The target is a transglycosylase SLT domain-containing protein, named for a domain typical of enzymes that cut bacterial cell wall peptidoglycan. The sequence shown may be only one domain of it.

Target sequence: MTTHATRKKRVAHGDTSERDPSVVPESSKSALREAMRLEKIPTTQFQDLLWIMAQESSGKVDARNSYSTARGLFQLLRNNYELNPNGADSFGNDVEECQGGIRYIRQRYHSAAKARKFWQRHHWYY

The starting design is a 94-residue minibinder: NKLYEKLKKMQDKLFDEMTEFFDYMRKKYANASKEKKDKAGYIKAELLDAFAKIQMKILRAENGSESALKEIEKDIKELKKKVASKFEDVKKSN

Backbone model:
């Protein structure tokens, strides 16, 4: 969903630029677990969703992209902001940002595992 | 609705075509200057914006009118042509 973090400094960087999920703050991990409960996502998807969050934002609720309108934990583009529970007003709310990301991944990729696999094969997702 | 299902399949094919182009640019510009990588990034951003608009139109259109669905079909066809054109331009560039 993002062009900045997944482009790894302008399309050049393979797997060696991937972020370890340990960079994600515990508060953002807790928010992800709560969003998964609200969206009724199996707990087995947690590690793949966390991995994607690490790549997209390092778990930073206020993450922004320098080229695009991508924003938040899962770097949703402005045209997708309505997937959040409260649209653009969801940004700043870690649980709601996770809900938006989950909804995007479900509708485009069907599962977090497929989204992660796509990201690893193509060095980003959208 | 048959047209709606067709649009979803056309969207998937467009996604594959865009992915192929983005992969091509990533490989071509792997060791390129910041200027060339930035240009590739802006091309991606433009195409992503257009794709996201179509994506949301399709999500809203599950029970949409035939005219609304045909408008989306036109949008998909136009973006496919733009992707192909930009792909050819990048292939020809240094």
């Amino acid at each position: 969903m993002t062009t900045h973090a997944t482009r790894k400094k302008r399309v050049a960087h393979g797997d060696t630029s991937e972020r370890d999920p340990s960079v994600v703050p515990e508060s953002s991990k807790s928010a992800l677990r709560e969003a998964m409960r609200l969206e009724k996502i199996p707990t087995t998807q947690f590690q793949d969703l966390l991995w994607i969050m690490a790549q997209e934002s390092s778990g930073k609720v206020d993450a922004r992209n320098s080229y695009s309108t991508a924003r938040g934990l899962f770097q949703l583009l402005r045209n997708n902001y309505e997937l959040n529970p409260n649209g653009a007003d969801s940004f700043g709310n870690d649980v709601e940002e996770c809900q938006g990301g989950i909804r995007y991944i479900r509708q485009r990729y069907h599962s977090a595992a497929k989204a992660r696999k796509f990201w690893q094969r193509h060095h980003w997702y959208y | 609705n048959k047209l709606y299902e067709k649009l979803k399949k056309m969207q998937d094919k467009l996604f594959d075509e865009m992915t192929e182009f983005f992969d091509y640019m990533r490989k071509k510009y792997a060791n390129a200057s910041k200027e060339k990588k930035d240009k590739a990034g802006y091309i991606k951003a433009e195409l992503l914006d257009a794709f996201a608009k179509i994506q949301m139109k399709i999500l809203r259109a599950e029970n949409g009118s035939e005219s609304a669905l045909k408008e989306i079909e036109k949008d998909i066809k136009e973006l496919k042509k733009k992707v192909a054109s930009k792909f050819e331009d990048v292939k020809k560039s240094n």

The site on the target combines helices and loops. Helix 1 of the binder lies against target R108, Y109, F118 and the aromatic tail from H122 to Y126. Helix 2 runs from the target's Y67 loop to the helical residues around N79 and Y104. All structures and outcomes here are computed rather than measured, so every statement about binding is a prediction.

Each trial alters the reference, meaning the best design so far, and is compared with it.

## Trial 1: F22->Y + A30->P

Binder F22, in helix 1, packs against target W124 and Y126, while A30, in a loop, grazes target V11. Introducing F22->Y + A30->P greatly lowers predicted affinity, and the reference stands. Y22 keeps W124 but loses Y126, as does binder M18, and P30 makes no lasting contact. The added hydroxyl may disturb the aromatic packing, or proline may strain the loop.

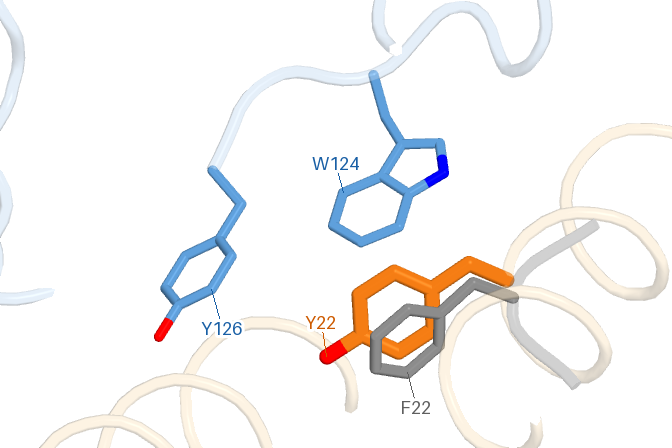
Binder F22->Y beside target W124 and Y126, with the old side chain in gray, the new one in orange and target residues in blue. Only one of the repeated predictions is pictured each time, with dashes for its possible hydrogen bonds; some don't hold up in repeat predictions, and the text doesn't count them.

## Trial 2: D23->E + K44->D

Binder D23, in helix 1, hydrogen-bonds to and rests against target H122; K44, in helix 2, lies on target W124. Should the binder carry D23->E + K44->D, its affinity is expected to fall, so neither is kept. E23 preserves the H122 contacts, but the short, acidic D44 has no steady partner. The binder shifts, and its D38 loses target Y67. Either substitution could be responsible.

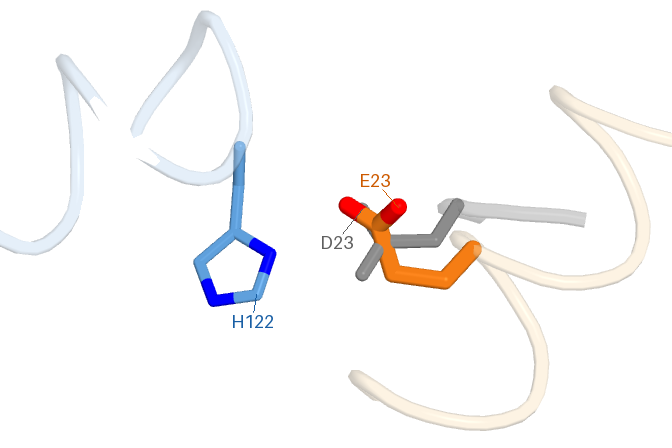
Binder D23->E beside target H122.

## Trial 3: K44->W

Tryptophan replaces binder K44, the lysine lying on target W124. Computationally, the binder carrying K44->W binds far less favorably than the reference, which is retained. W44 still meets W124, but the binder moves and its F15 and M18 leave target Y126. A bulky, rigid ring probably fits here only by displacing the binder.

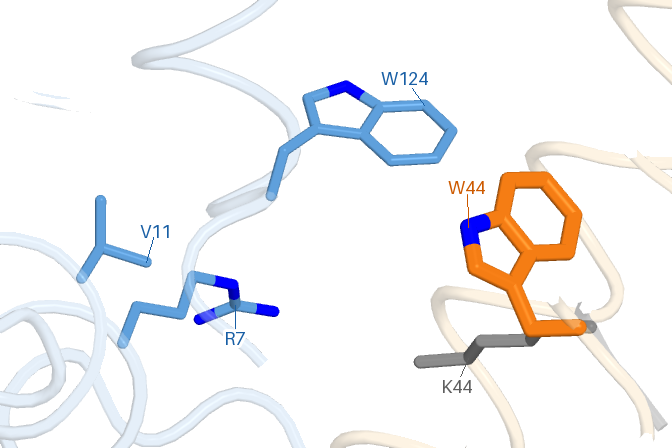
Binder K44->W with target R7, V11 and W124.

## Trial 4: D12->Y + T19->V

In helix 1, binder D12 forms a salt bridge with target R108, and T19 packs on target F118 and H122 while hydrogen-bonding to Y126. As a result of D12->Y + T19->V, predicted affinity decreases sharply, and the pair is dropped. No reliable pose emerges. Tyrosine removes the charge facing R108 and valine removes a hydroxyl, but their costs cannot be separated.

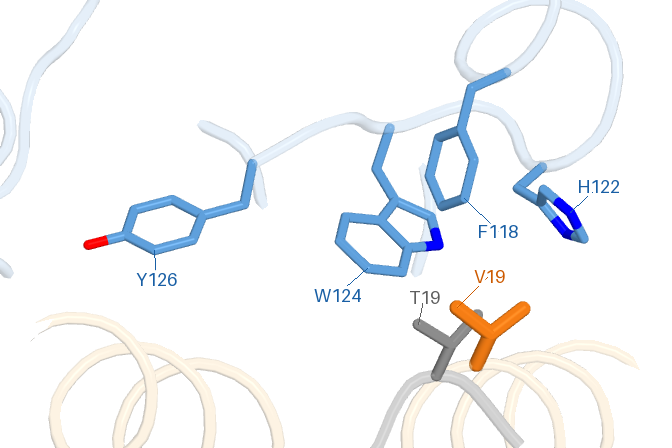
Binder T19->V with target F118, H122, W124 and Y126.

## Trial 5: F15->M

Binder F15, in helix 1, nestles among target R108, Y109, F118 and Y126. Introducing F15->M lowers predicted affinity, so phenylalanine stays. M15 touches the same residues, and the contacts alone do not explain the loss. A flat, rigid ring plausibly fits these aromatic and arginine surfaces better than a flexible chain does.

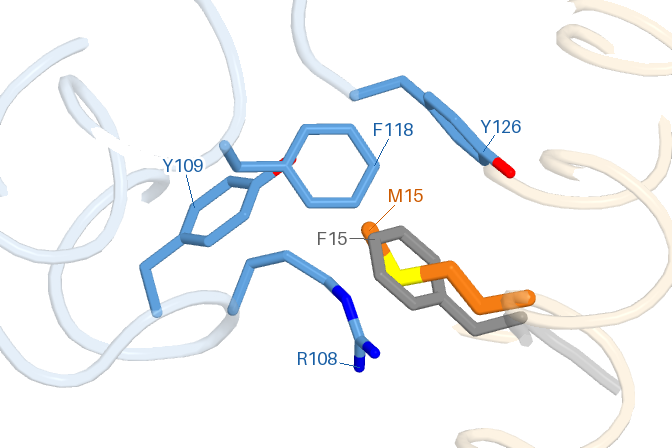
Binder F15->M among target R108, Y109, F118 and Y126.

## Trial 6: K37->R + L48->M

In helix 2, binder K37 brushes target V11, and L48 packs against target W124 and Y126. With K37->R + L48->M, affinity is expected to hold roughly steady, and the reference is unchanged. R37 has no stable contact, M48 trades W124 for target L77, and binder Q55 loses target Y104. Both substitutions conserve side-chain character, which may explain the tolerance.

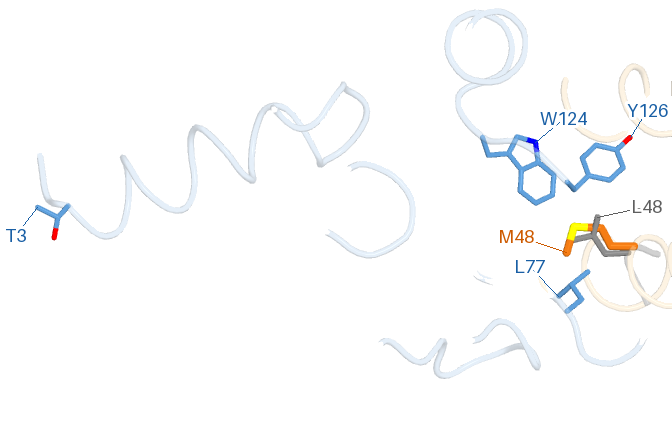
Binder L48->M with target T3, L77, W124 and Y126.

## Trial 7: G41->N

Binder G41, in helix 2, has no steady contact with the target. Computationally, the binder carrying G41->N binds more favorably and becomes the reference. N41 packs against target Y67, joining binder D38 and Y42 around that ring, and binder D49 gains a salt bridge with target R78. The new side chain probably fills vacant space, and replacing glycine may also steady the helix.

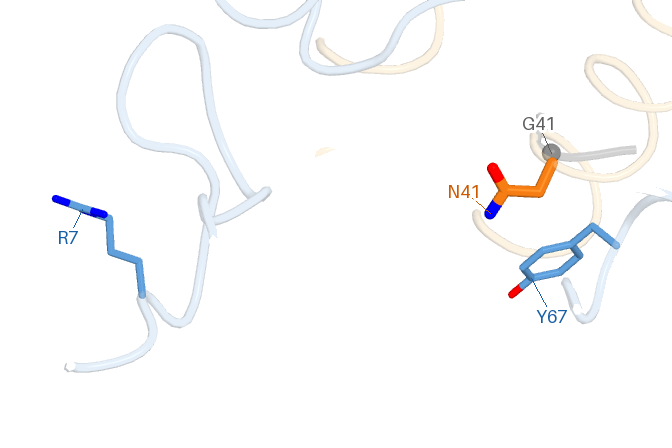
Binder G41->N with target R7 and Y67.

## Trial 8: K37->Y + A52->V

Binder K37 now has no regular partner, while A52, also in helix 2, sits against target L77. As a result of K37->Y + A52->V, predicted affinity decreases, and both are discarded. Y37 only skims target Y67. V52 meets target N79, N80 and Y126 instead of L77, and the binder shifts, pulling its F15 off target Y109. Valine may crowd this spot, though its effect is not isolated.

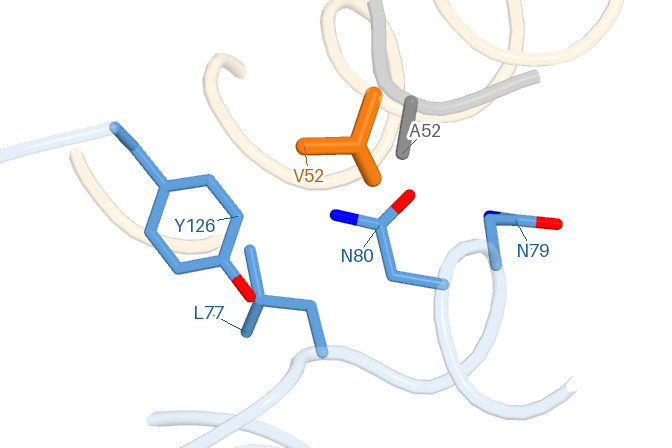
Binder A52->V with target L77, N79, N80 and Y126.

## Trial 9: T19->F + K44->Q

Binder T19 contacts target F118, H122 and Y126, and K44 rests on target W124. Introducing T19->F + K44->Q raises predicted affinity, and both enter the reference. F19 packs on target A5, F118 and H122, while Q44 only grazes A5 and T6.

The binder repositions: its Q11 and F51 reach target R108, and its R26 hydrogen-bonds to the backbone of target H122. Binder positions 15, 18 and 19 give up target Y126, so those contacts appear dispensable. The larger aromatic surface at 19 may compensate, but this pair alone cannot assign credit.

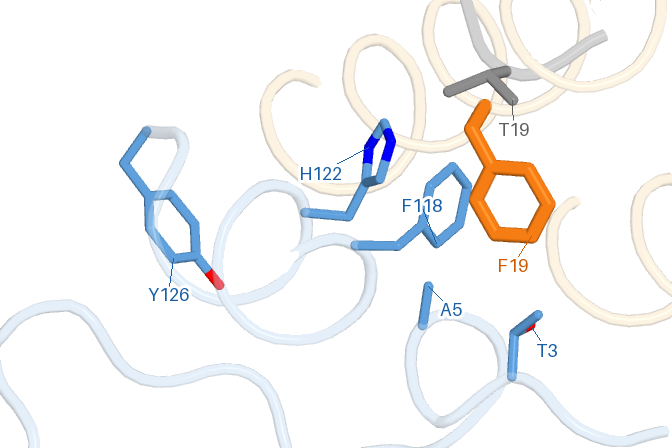
Binder T19->F with target T3, A5, F118, H122 and Y126.

## Trial 10: F19->T

Binder F19, against target A5, F118 and H122, reverts to threonine while Q44 remains. Should the binder carry F19->T, its affinity is predicted to fall, so F19 stays. T19 keeps F118 and H122 but loses A5. The pose shifts, returning binder F15 to target Y126 and taking binder Q11 off target R108. The reversal shows that phenylalanine contributes in this background, probably through broader packing.

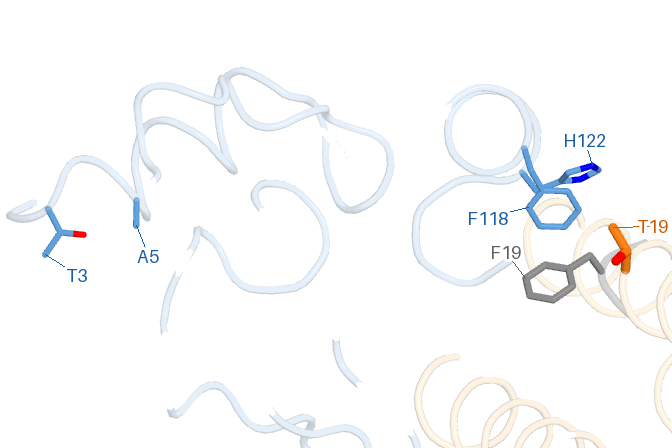
Binder F19->T with target T3, A5, F118 and H122.

## Trial 11: F15->Y + R26->Y

In helix 1, binder F15 packs on target R108, Y109 and F118, and R26 hydrogen-bonds to the backbone of target H122. Computationally, the binder carrying F15->Y + R26->Y binds far less favorably, and the reference stands. The model finds no trustworthy pose. A hydroxyl at 15 may be hard to bury, and tyrosine at 26 may not reproduce arginine's hydrogen bond; either could matter.

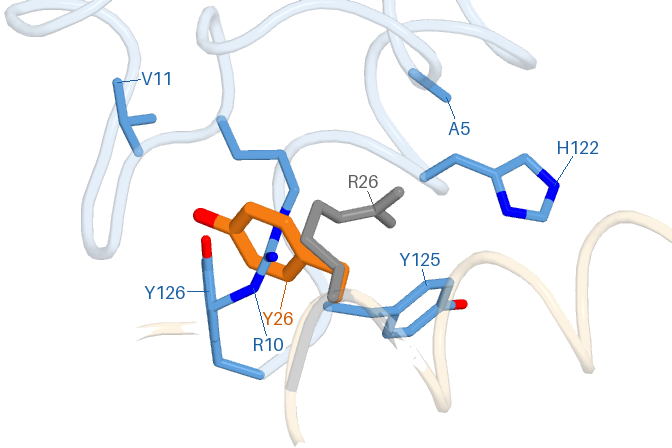
Binder R26->Y, laid onto the reference pose, with target A5, R10, V11, H122, Y125 and Y126.

## Trial 12: D38->E

Binder D38, in helix 2, both hydrogen-bonds to and packs against target Y67. As a result of D38->E, predicted affinity decreases, and aspartate is retained. E38 still touches Y67, but the hydrogen bond disappears and the binder shifts. Since the charge is unchanged, the extra methylene probably puts the carboxylate out of position.

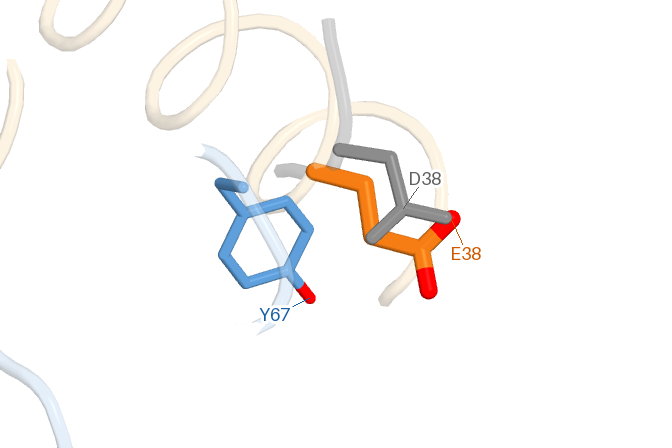
Binder D38->E beside target Y67.

## Trial 13: A52->L

Leucine replaces binder A52, the small residue against target L77. Introducing A52->L greatly lowers predicted affinity, so alanine stays. No dependable pose is obtained. Together with the valine variant in trial 8, this suggests that there is little room here for a larger side chain, even a hydrophobic one.

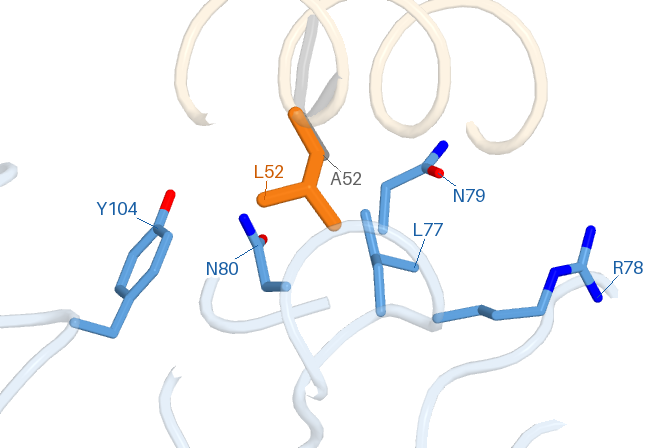
Binder A52->L, laid onto the reference pose, with target L77, R78, N79, N80 and Y104.

## Trial 14: F19->A + D38->E

Binder F19 covers target A5, F118 and H122, and D38 hydrogen-bonds to target Y67. Should the binder carry F19->A + D38->E, its affinity is expected to fall steeply, and neither is adopted. A19 loses A5, E38 again lacks the hydrogen bond, and the shifted binder loses the bond from its Q55 to target Y104. The drop exceeds that for D38->E alone, suggesting a further cost from removing the ring.

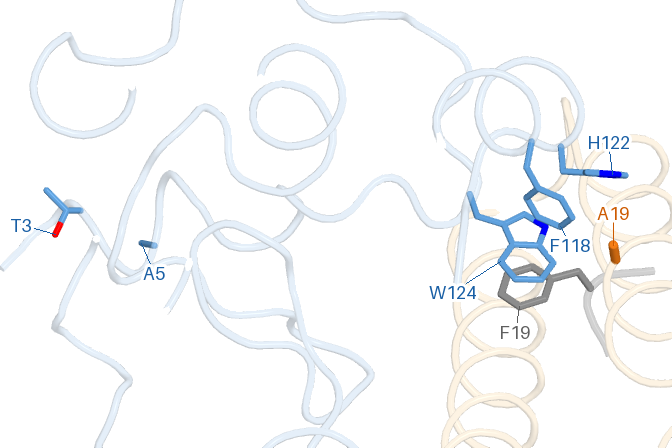
Binder F19->A with target T3, A5, F118, H122 and W124.

## Trial 15: F15->L + K53->Q

Binder F15 sits among target R108, Y109 and F118, while K53, in helix 2, leans on target N79. Computationally, the binder carrying F15->L + K53->Q binds much less favorably, leaving the reference in place. L15 keeps the same neighbors, Q53 scarcely reaches N79, and binder D16 gains a salt bridge with target R121. Losing the ring may hurt, as with methionine, but the change at 53 could share the cost.

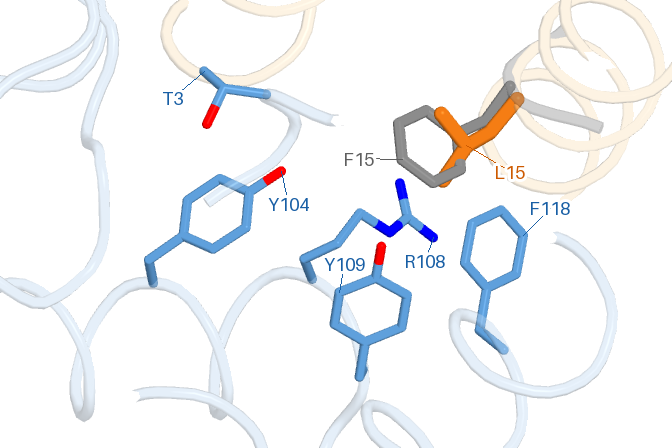
Binder F15->L with target T3, Y104, R108, Y109 and F118.

## Trial 16: F15->L + F19->L

Binder F15 and F19 both touch target F118, with F15 extending to R108 and Y109, and F19 to A5 and H122. As a result of F15->L + F19->L, predicted affinity decreases sharply, and both rings stay. L15 retains only F118, and L19 exchanges A5 for target W124. Binder Q11 loses target R108, and binder D23 loses its hydrogen bond to H122. Hydrophobicity alone appears insufficient for this patch.

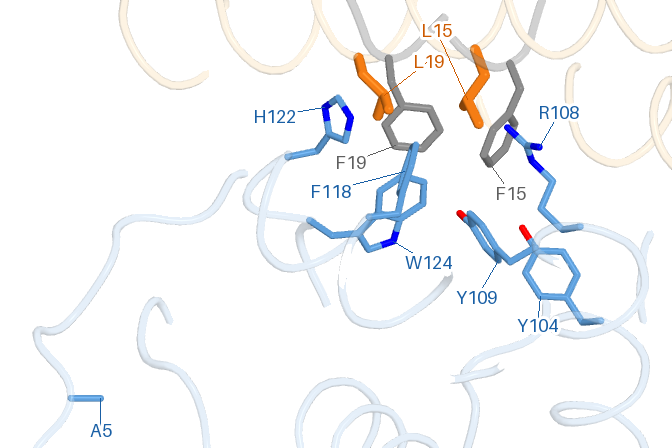
Binder F15->L + F19->L with target A5, Y104, R108, Y109, F118, H122 and W124.

## Trial 17: Q11->F

Binder Q11, in helix 1, hydrogen-bonds to target R108 and lies against it. Introducing Q11->F greatly lowers predicted affinity, and the substitution is dropped. F11 makes only glancing contact with R108, and the pose shifts. Aromatic rings can stack on arginine, but this position seems to need a polar group that accepts its hydrogen bonds.

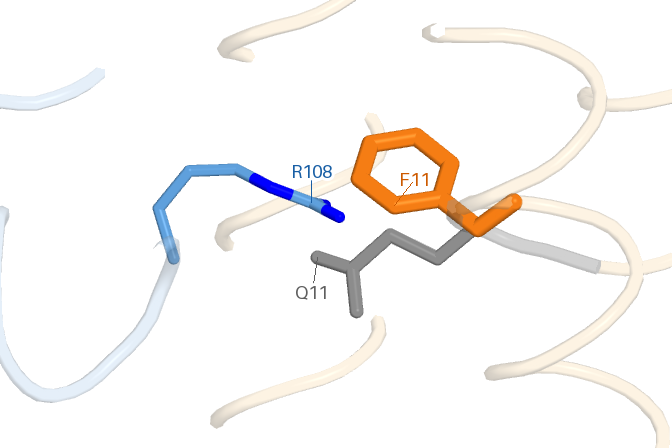
Binder Q11->F beside target R108.

## Trial 18: Q11->E + D49->E

Binder Q11 hydrogen-bonds to target R108, and D49, in helix 2, to target N79. Should the binder carry Q11->E + D49->E, its affinity is predicted to rise, and this variant becomes the reference. E11 forms a salt bridge with R108. E49 keeps N79, adds hydrogen bonds to target T69 and the backbone of R78 and N79, and packs against the latter two. Complementary charge at 11 and longer reach at 49 are both plausible causes, though neither is tested alone.

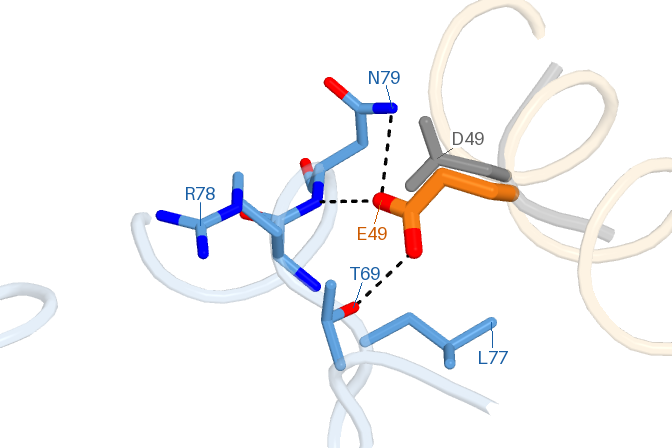
Binder D49->E with target T69, L77, R78 and N79.

## What the target wants from a binder

The best design carries Q11->E + T19->F + G41->N + K44->Q + D49->E. It has a confidently modeled interface and is predicted to bind far more favorably than the starting design.

Final sequence: NKLYEKLKKMEDKLFDEMFEFFDYMRKKYANASKEKKDKANYIQAELLEAFAKIQMKILRAENGSESALKEIEKDIKELKKKVASKFEDVKKSN

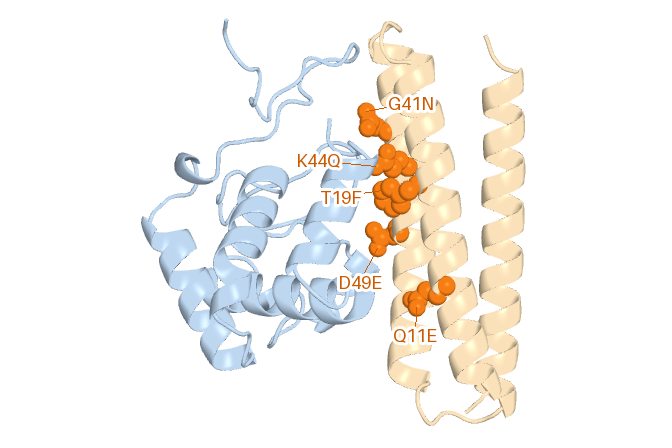
The whole final complex, with the target in pale blue, the binder in pale orange and side chains that differ from the start as orange spheres.

On helix 1, the predictions favor phenylalanines at binder positions 15 and 19, packed against the target patch of R108, Y109, F118 and H122. Acidic residues at binder 11 and 12 pair with target R108, while binder D23 and R26 hydrogen-bond to the target's tail at H122 and H123.

On helix 2, they favor a short aspartate at binder 38 and asparagine at 41 against target Y67, and a small alanine at 52. Glutamate at binder 49 reaches target T69, R78 and N79, although its benefit was seen only together with E11. Binder Q55, M56 and R60 complete the interface around target N80, E82 and Y104, but were never varied.

The predictions disfavor replacing either phenylalanine with a smaller or nonaromatic residue, lengthening D38, or adding bulk such as phenylalanine at 11, tryptophan at 44 or leucine at 52. This target appears to reward aromatic rings where its own rings cluster, and polar side chains of the appropriate length and charge around them.